# Reading a minibinder interface, edit by edit

The surface this binder covers is a short helix and the loop leading into it, on a DUF4920 domain-containing protein from an Acidobacteriota bacterium. The helix displays small side chains and a lysine, while the loop offers a methionine among several polar residues. Our binder is a helical miniprotein of 66 residues.

Target sequence: MPTRLLLALALALSSLAAEESWTGLLTDAMCARQDQSVHPVSCMIGCAKGGFGLVLENGRFLKFDPAGNEKALAALKATSKEKQVEATVKGSLAGETIAVTALELK

Starting binder sequence: GLTEEDIFTYLMIAKNAPLEIAEIIKTILLDYLKNDAPPEIVKYFSPENIEYLFKQFEKQKEKELQ

Structure prediction before any mutation:
């Protein structure tokens, strides 16, 4: 019994320690290829049906899973920023999609 | 009236459509948003945002023709 509990705790800790972090511009997937310097938050929210992601400094777009999309939408509705919303996202990468565990606007 | 999902669908169609078809869609959306749409729709799909989005779609399509 104690050995199975210790193994379960170790697996949980290892899973948490495997998380990665990305920083970039939060935007909607429909407009990810557009010039983000002029792209309004209100447009991002309007286009929420297409999902969200991060545009990285190198131009790569990493989209979010459904949990990440919910976090992004809530954050965009709460921010007073009008454009160029920087975010730090924690999670795990599968292909070009982040399974998001945490999202924080800068 | 049109839902947020309906408007998003029209935007996706317009983004990928020939310019003439996109202009028709833009006209229909602007008429609805200016005259009939409730405030909760206009908040995120304002006429100004629609004009902005269609201008971006046109720029992308012109780039693809080169």
């Amino acid at each position: 019994m104690p050995t199975r509990l210790l193994l379960a705790l170790a697996l949980a800790l290892s899973s948490l320690a495997a998380e990665e972090s990305w920083t970039g511009l939060l935007t909607d997937a429909m407009c990810a290829r557009q010039d983000q310097s002029v792209h309004p938050v209100s447009c991002m929210i309007g286009c929420a049906k297409g999902g969200f992601g991060l545009v990285l400094e190198n131009g790569r777009f990493l989209k979010f899973d459904p949990a990440g999309n919910e976090k992004a939408l809530a954050a965009l509705k709460a921010t007073s920023k009008e454009k160029q919303v920087e975010a730090t996202v924690k999670g795990s990468l599968a292909g070009e999609t982040i399974a998001v565990t945490a999202l924080e606007l800068k | 009236g049109l839902t947020e999902e309906d408007i998003f669908t029209y935007l996706m169609i317009a983004k990928n459509a020939p310019l003439e078809i996109a202009e028709i869609i833009k006209t229909i959306l602007l008429d609805y948003l200016k005259n009939d749409a409730p405030p909760e729709i206009v908040k995120y799909f304002s006429p100004e945002n629609i004009e902005y989005l269609f201008k971006q779609f046109e720029k992308q399509k012109e780039k693809e023709l080169q």

All structures and outcomes here come from computational prediction, and real binding may differ. Each variant is built on, and compared with, the best design so far, which we call the template.

## 1. T to D at position 9

Binder T9, in the first helix, has no lasting contact with the target. Is a variant with D here predicted to bind the target more weakly than the template, or more strongly?

Result: More strongly, the prediction says.

D9 forms a salt bridge with target K49, and the added charge pairing is the likely benefit. Elsewhere, binder E64 pairs with target R33, and binder K15 trades a backbone hydrogen bond for side-chain packing at target M30. This variant becomes the template.

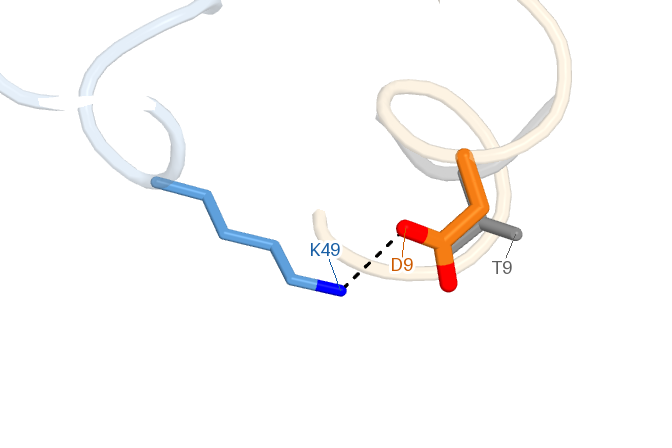
T to D at binder position 9 beside target K49, with the old side chain gray, the new one orange and target residues blue. Dashes in these pictures mark polar contacts in a single prediction; a bond that most other predictions lack is treated as absent in the text.

## 2. F to V at position 8

Binder F8, also in the first helix, lies against target M30, C47, K49 and G50. Would you expect V to destabilise the complex?

Result: Yes, the complex is likely much less stable.

The binder can no longer be placed with confidence. Glycine has no side chain, so G50 leaves room for a broad ring, and a short, branched valine probably cannot fill that space. The template stays.

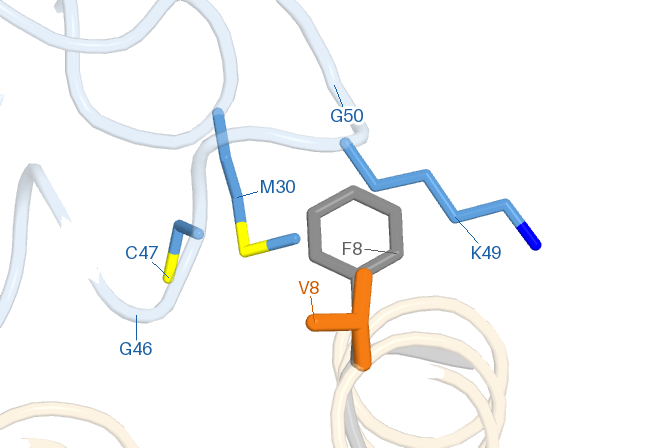
F to V at binder position 8, with target M30, G46, C47, K49 and G50.

## 3. F to M at position 8, Y to F at position 52

Binder F8 spans target M30 to G50. Binder Y52, in the fourth helix, touches target V38, H39, P40 and C43 and hydrogen-bonds to H39. Does this pair of edits raise, lower or preserve predicted binding?

Result: It sharply lowers predicted binding.

No reliable bound arrangement emerges. Methionine lacks the flat ring at position 8, and phenylalanine lacks the hydroxyl at 52; either loss could matter. We keep the template.

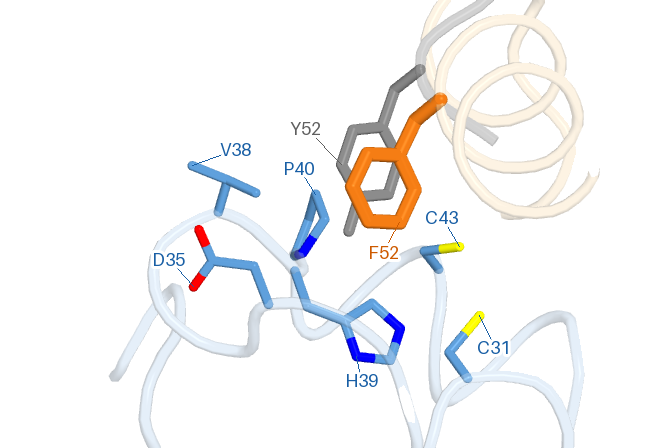
Y to F at binder position 52, with target C31, D35, V38, H39, P40 and C43.

## 4. L to A at position 11, Q to W at position 56

Binder L11 rests against target M30, and binder Q56 against target Q34. Is this variant's predicted binding weaker or stronger?

Result: Far weaker, in the prediction.

W56 spreads over target M30, C31, R33 and Q34, but A11 only grazes M30. Binder L53 leaves target C43, and binder E64 loses its salt bridge. The bulky ring may displace its neighbours, or the missing leucine may be the cost. Neither edit is kept.

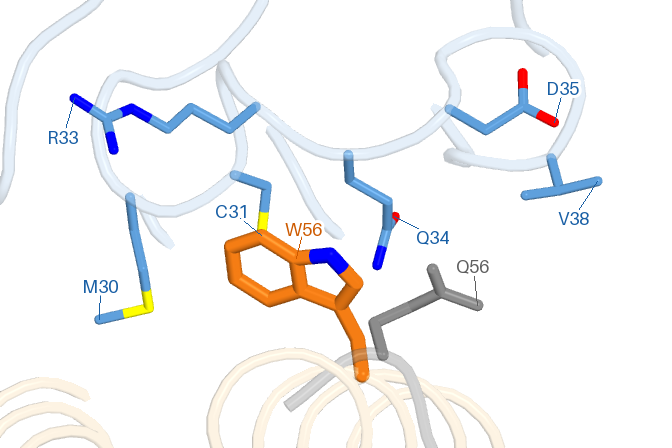
Q to W at binder position 56, with target M30, C31, R33, Q34, D35 and V38.

## 5. E to W at position 5, K to W at position 15

Binder E5 touches target K49 and forms a salt bridge with it. Binder K15 leans on target M30, close to the like charge of target R33. Would you expect these edits to destabilise the complex?

Result: Yes, the predicted destabilisation is large.

W5 still touches K49 but cannot pair with its charge. W15 only brushes M30 and Q34, and binder L11 loses M30. Looser packing around that methionine may outweigh any relief from repulsion. The template is unchanged.

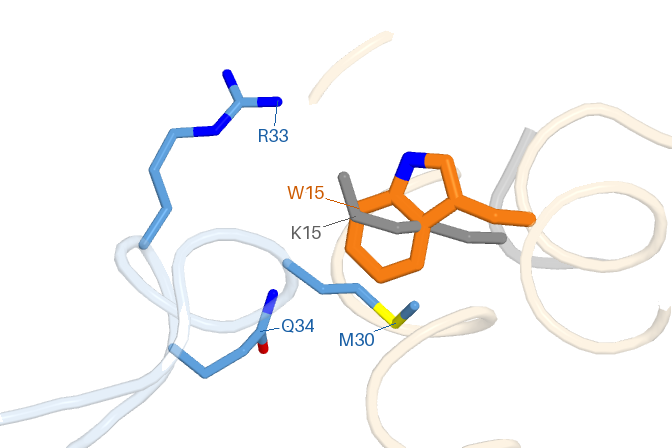
K to W at binder position 15, with target M30, R33 and Q34.

## 6. E to K at position 5, Y to S at position 44

Binder E5 pairs with target K49, while binder Y44, in the third helix, covers target S42 and I45. Is modelled binding raised, lowered or preserved?

Result: Roughly preserved, in the prediction.

K5 stays against K49, but the salt bridges from binder positions 5 and 9 both disappear. S44 just reaches target S42 and G46, and binder K15 regains its hydrogen bond to the M30 backbone. The contacts do not explain why the losses cost so little. With no gain, the template stays.

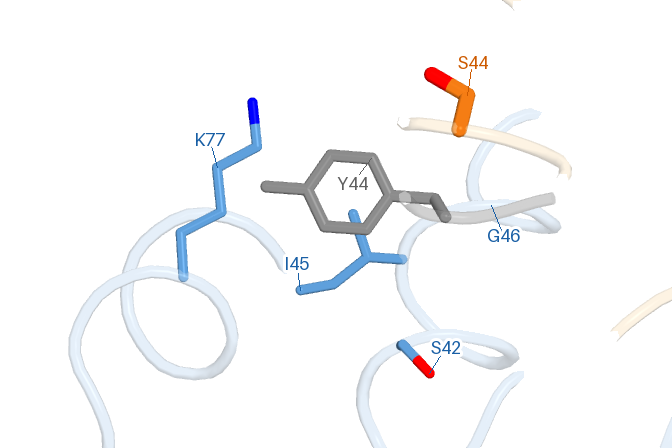
Y to S at binder position 44, with target S42, I45, G46 and K77.

## 7. Y to M at position 44, L to M at position 53

Binder Y44 lies over target S42 and I45, and binder L53 meets target C43. Would two methionines make predicted binding weaker or stronger?

Result: Weaker, as modelled.

M44 shifts to target G46, and M53 to target C31. Binder L11 and K15 lose their packing with target M30, and binder N49 its hydrogen bond to target S42, which bonds to the backbone of binder K43 instead. The flexible chains may seat the binder differently. Both edits are dropped.

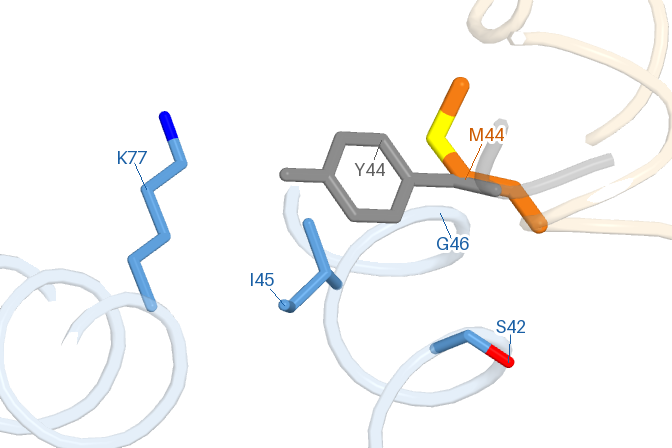
Y to M at binder position 44, with target S42, I45, G46 and K77.

## 8. E to G at position 4, Y to H at position 52

Binder E4 makes no consistent target contact. Binder Y52 sits against target V38, H39, P40 and C43, hydrogen-bonded to H39. Would you expect this pair to destabilise the complex?

Result: No, the complex is likely stabilised.

H52 gives up C43, keeps the other contacts and adds a hydrogen bond to the backbone of V38. A compact polar ring plausibly suits this loop, though G4, still without steady contact, may contribute indirectly. Both edits enter the template.

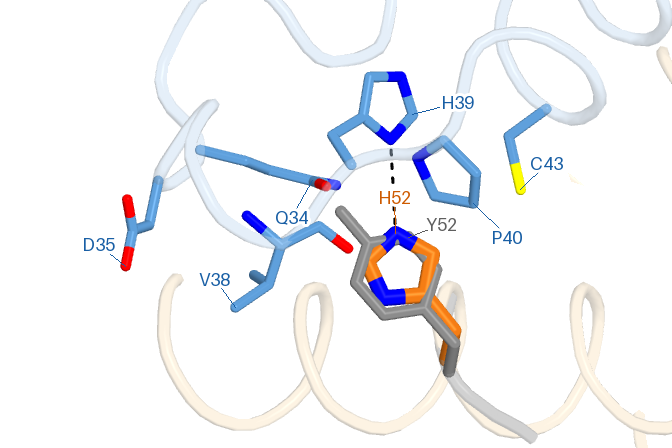
Y to H at binder position 52, with target Q34, D35, V38, H39, P40 and C43.

## 9. F to L at position 8, Y to N at position 44

Binder F8 covers target M30, C47, K49 and G50, and binder Y44 touches target S42 and I45. Do these edits raise, lower or preserve computed binding?

Result: They are predicted to lower it greatly.

The binder's placement becomes uncertain. The edits are not separated, but a small residue at 44 was tolerated in variant 6, so suspicion falls on losing the ring at 8. The template stands.

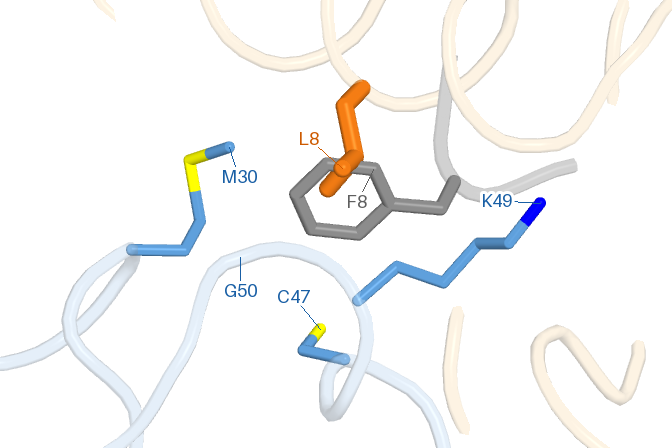
F to L at binder position 8, with target M30, C47, K49 and G50.

## 10. E to D at position 5, L to V at position 33

In the current template, binder E5 touches target K49 without a steady salt bridge. Binder L33, in the second helix, has no regular target contact. Is this variant expected to bind more weakly or more strongly?

Result: More strongly, by prediction.

D5 touches K49 as before, and V33 remains without a partner on the target. The contacts explain neither the gain nor which edit supplies it. This variant is the new template.

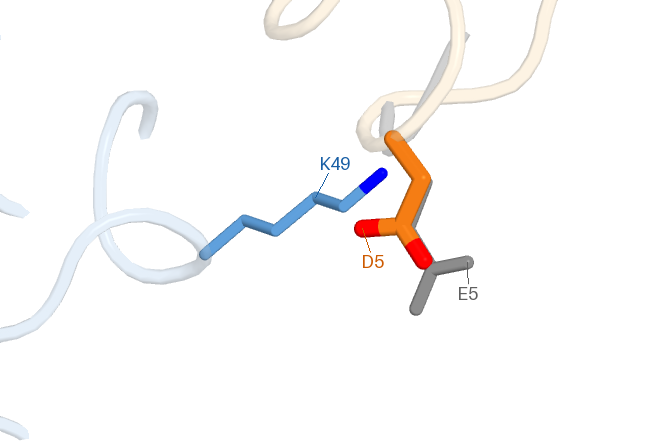
E to D at binder position 5, with target K49.

## 11. K to Y at position 15

Binder K15 lies along target M30. Would you expect tyrosine here to destabilise the complex?

Result: Yes, the complex is likely destabilised.

Y15 leaves M30 and only skims target R33 and Q34. Lysine's slender, flexible chain probably follows the methionine better than a ring can, which also fits the tryptophan in variant 5. K15 is retained.

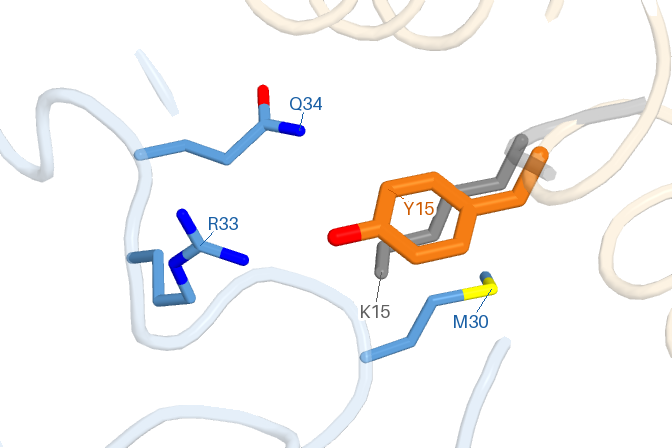
K to Y at binder position 15, with target M30, R33 and Q34.

## 12. D to H at position 9, N to R at position 49

Binder D9 forms a salt bridge with target K49. Binder N49 hydrogen-bonds to target S42 and touches target C43. Is predicted binding raised, lowered or preserved?

Result: Lowered steeply, according to the prediction.

The model finds no dependable way to seat the binder. Histidine removes the negative charge, and arginine may be too long for the space beside the target helix; their effects cannot be told apart. The template stays.

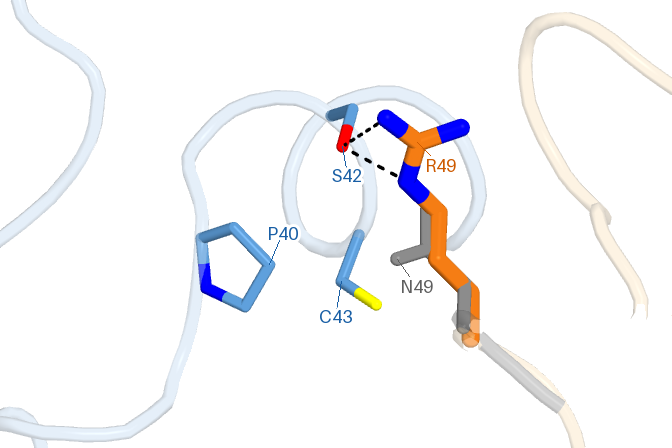
N to R at binder position 49, with target P40, S42 and C43.

## 13. D to E at position 9, K to P at position 15

Binder D9 pairs with target K49, and binder K15 contacts target M30. Is this variant's modelled binding weaker or stronger?

Result: Much weaker, the prediction says.

E9 keeps the salt bridge, while P15 has no lasting target contact. Proline is the likelier cause, since it gives up M30 and tends to disrupt helices, but it is not tested alone. Neither edit is carried forward.

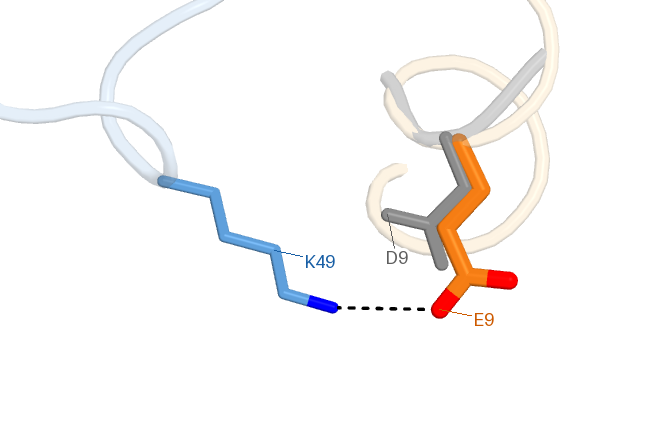
D to E at binder position 9, with target K49.

## 14. F to E at position 45, N to F at position 49

Binder F45, in a loop, rests on target G46. Binder N49 touches target C43 and hydrogen-bonds to target S42. Would you expect these edits to destabilise the complex?

Result: Yes, the complex is likely far less stable.

E45 still meets G46. F49 contacts target C43, G46 and C47 but cannot make the hydrogen bond, and binder L53 moves from C43 to C47. Losing that bond, or putting a charge against the glycine, could account for the drop. We keep the template.

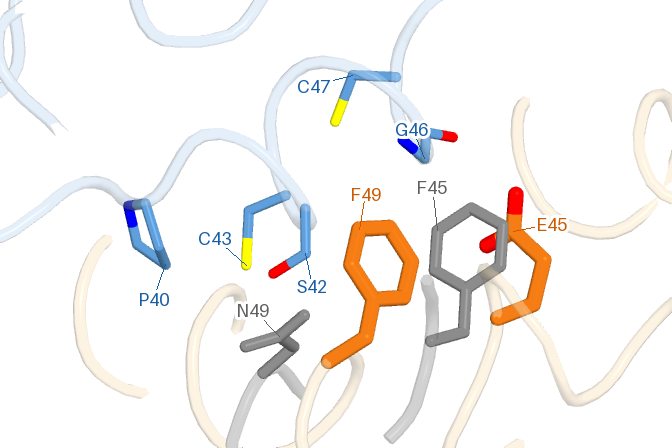
N to F at binder position 49 and F to E at position 45, with target P40, S42, C43, G46 and C47.

## 15. F to Y at position 8

Binder F8 nestles against target M30, C47, K49 and G50. Does tyrosine raise, lower or preserve modelled binding?

Result: It leaves predicted binding about the same.

Y8 touches the same residues. Set beside valine, methionine and leucine, this suggests that the aromatic ring is what matters, with no evident benefit from the hydroxyl. F8 remains in the template.

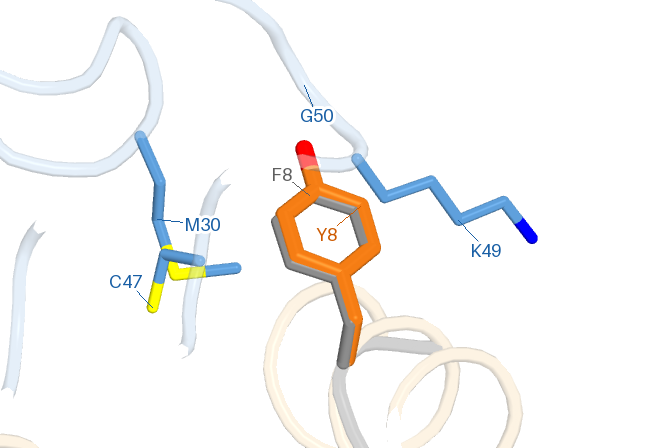
F to Y at binder position 8, with target M30, C47, K49 and G50.

## 16. Y to W at position 44, E to H at position 64

Binder Y44 now touches target S42, I45 and G46, while binder E64 no longer has a steady target contact. Is this variant predicted to bind more weakly or more strongly?

Result: More weakly, the prediction suggests.

W44 meets the same residues, H64 makes no steady contact, and binder K15 gains a hydrogen bond to the backbone of target M30. These contacts do not account for the decline. The template is unchanged.

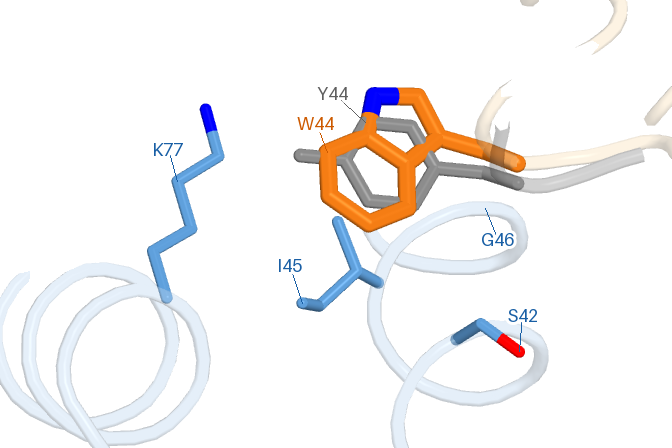
Y to W at binder position 44, with target S42, I45, G46 and K77.

## What this target wants from a binder

The best design is variant 10. It carries E to G at position 4, E to D at 5, T to D at 9, L to V at 33 and Y to H at 52. It is predicted to bind far better than the starting design, with a confidently modelled interface.

Final binder sequence: GLTGDDIFDYLMIAKNAPLEIAEIIKTILLDYVKNDAPPEIVKYFSPENIEHLFKQFEKQKEKELQ

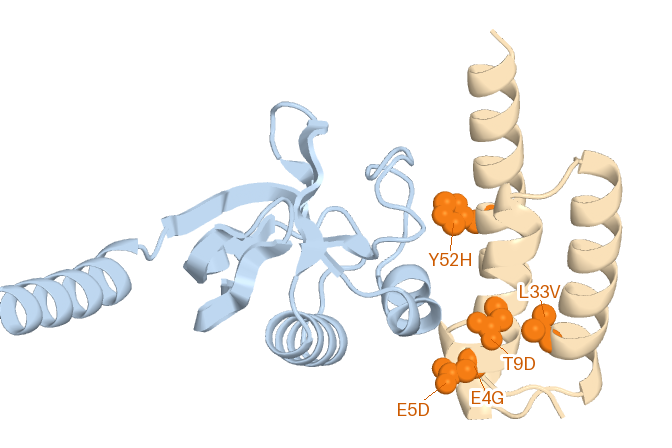
The whole final complex, with the target pale blue, the binder pale orange and side chains that differ from the start as orange spheres.

The predictions favor an aromatic ring, F or Y, at binder position 8, against target M30, C47, K49 and G50. They favor surrounding target M30 with the nonpolar side chains of binder L11, M12 and F57 and the flexible chain of K15. Beside target K49 they favor acidic residues, most clearly D9, although variant 6 shows that the salt bridges can be lost at little predicted cost.

Across the rest of the site, the favored design uses compact polar residues for hydrogen bonds: binder N49 to target S42, and binder H52 to target H39. Binder F45 and L53 supply nonpolar cover for target G46 and C43, and binder Q56 meets target Q34. Binder Y44 appears more negotiable, though no variant replacing it improves on the template.

The predictions argue against nonaromatic residues at binder position 8, rings or proline at 15, and bulky replacements at 49 or 56. Much of that evidence comes from paired edits, so it is firmest for V at 8 and Y at 15. Touching more of the target does not by itself improve predicted binding.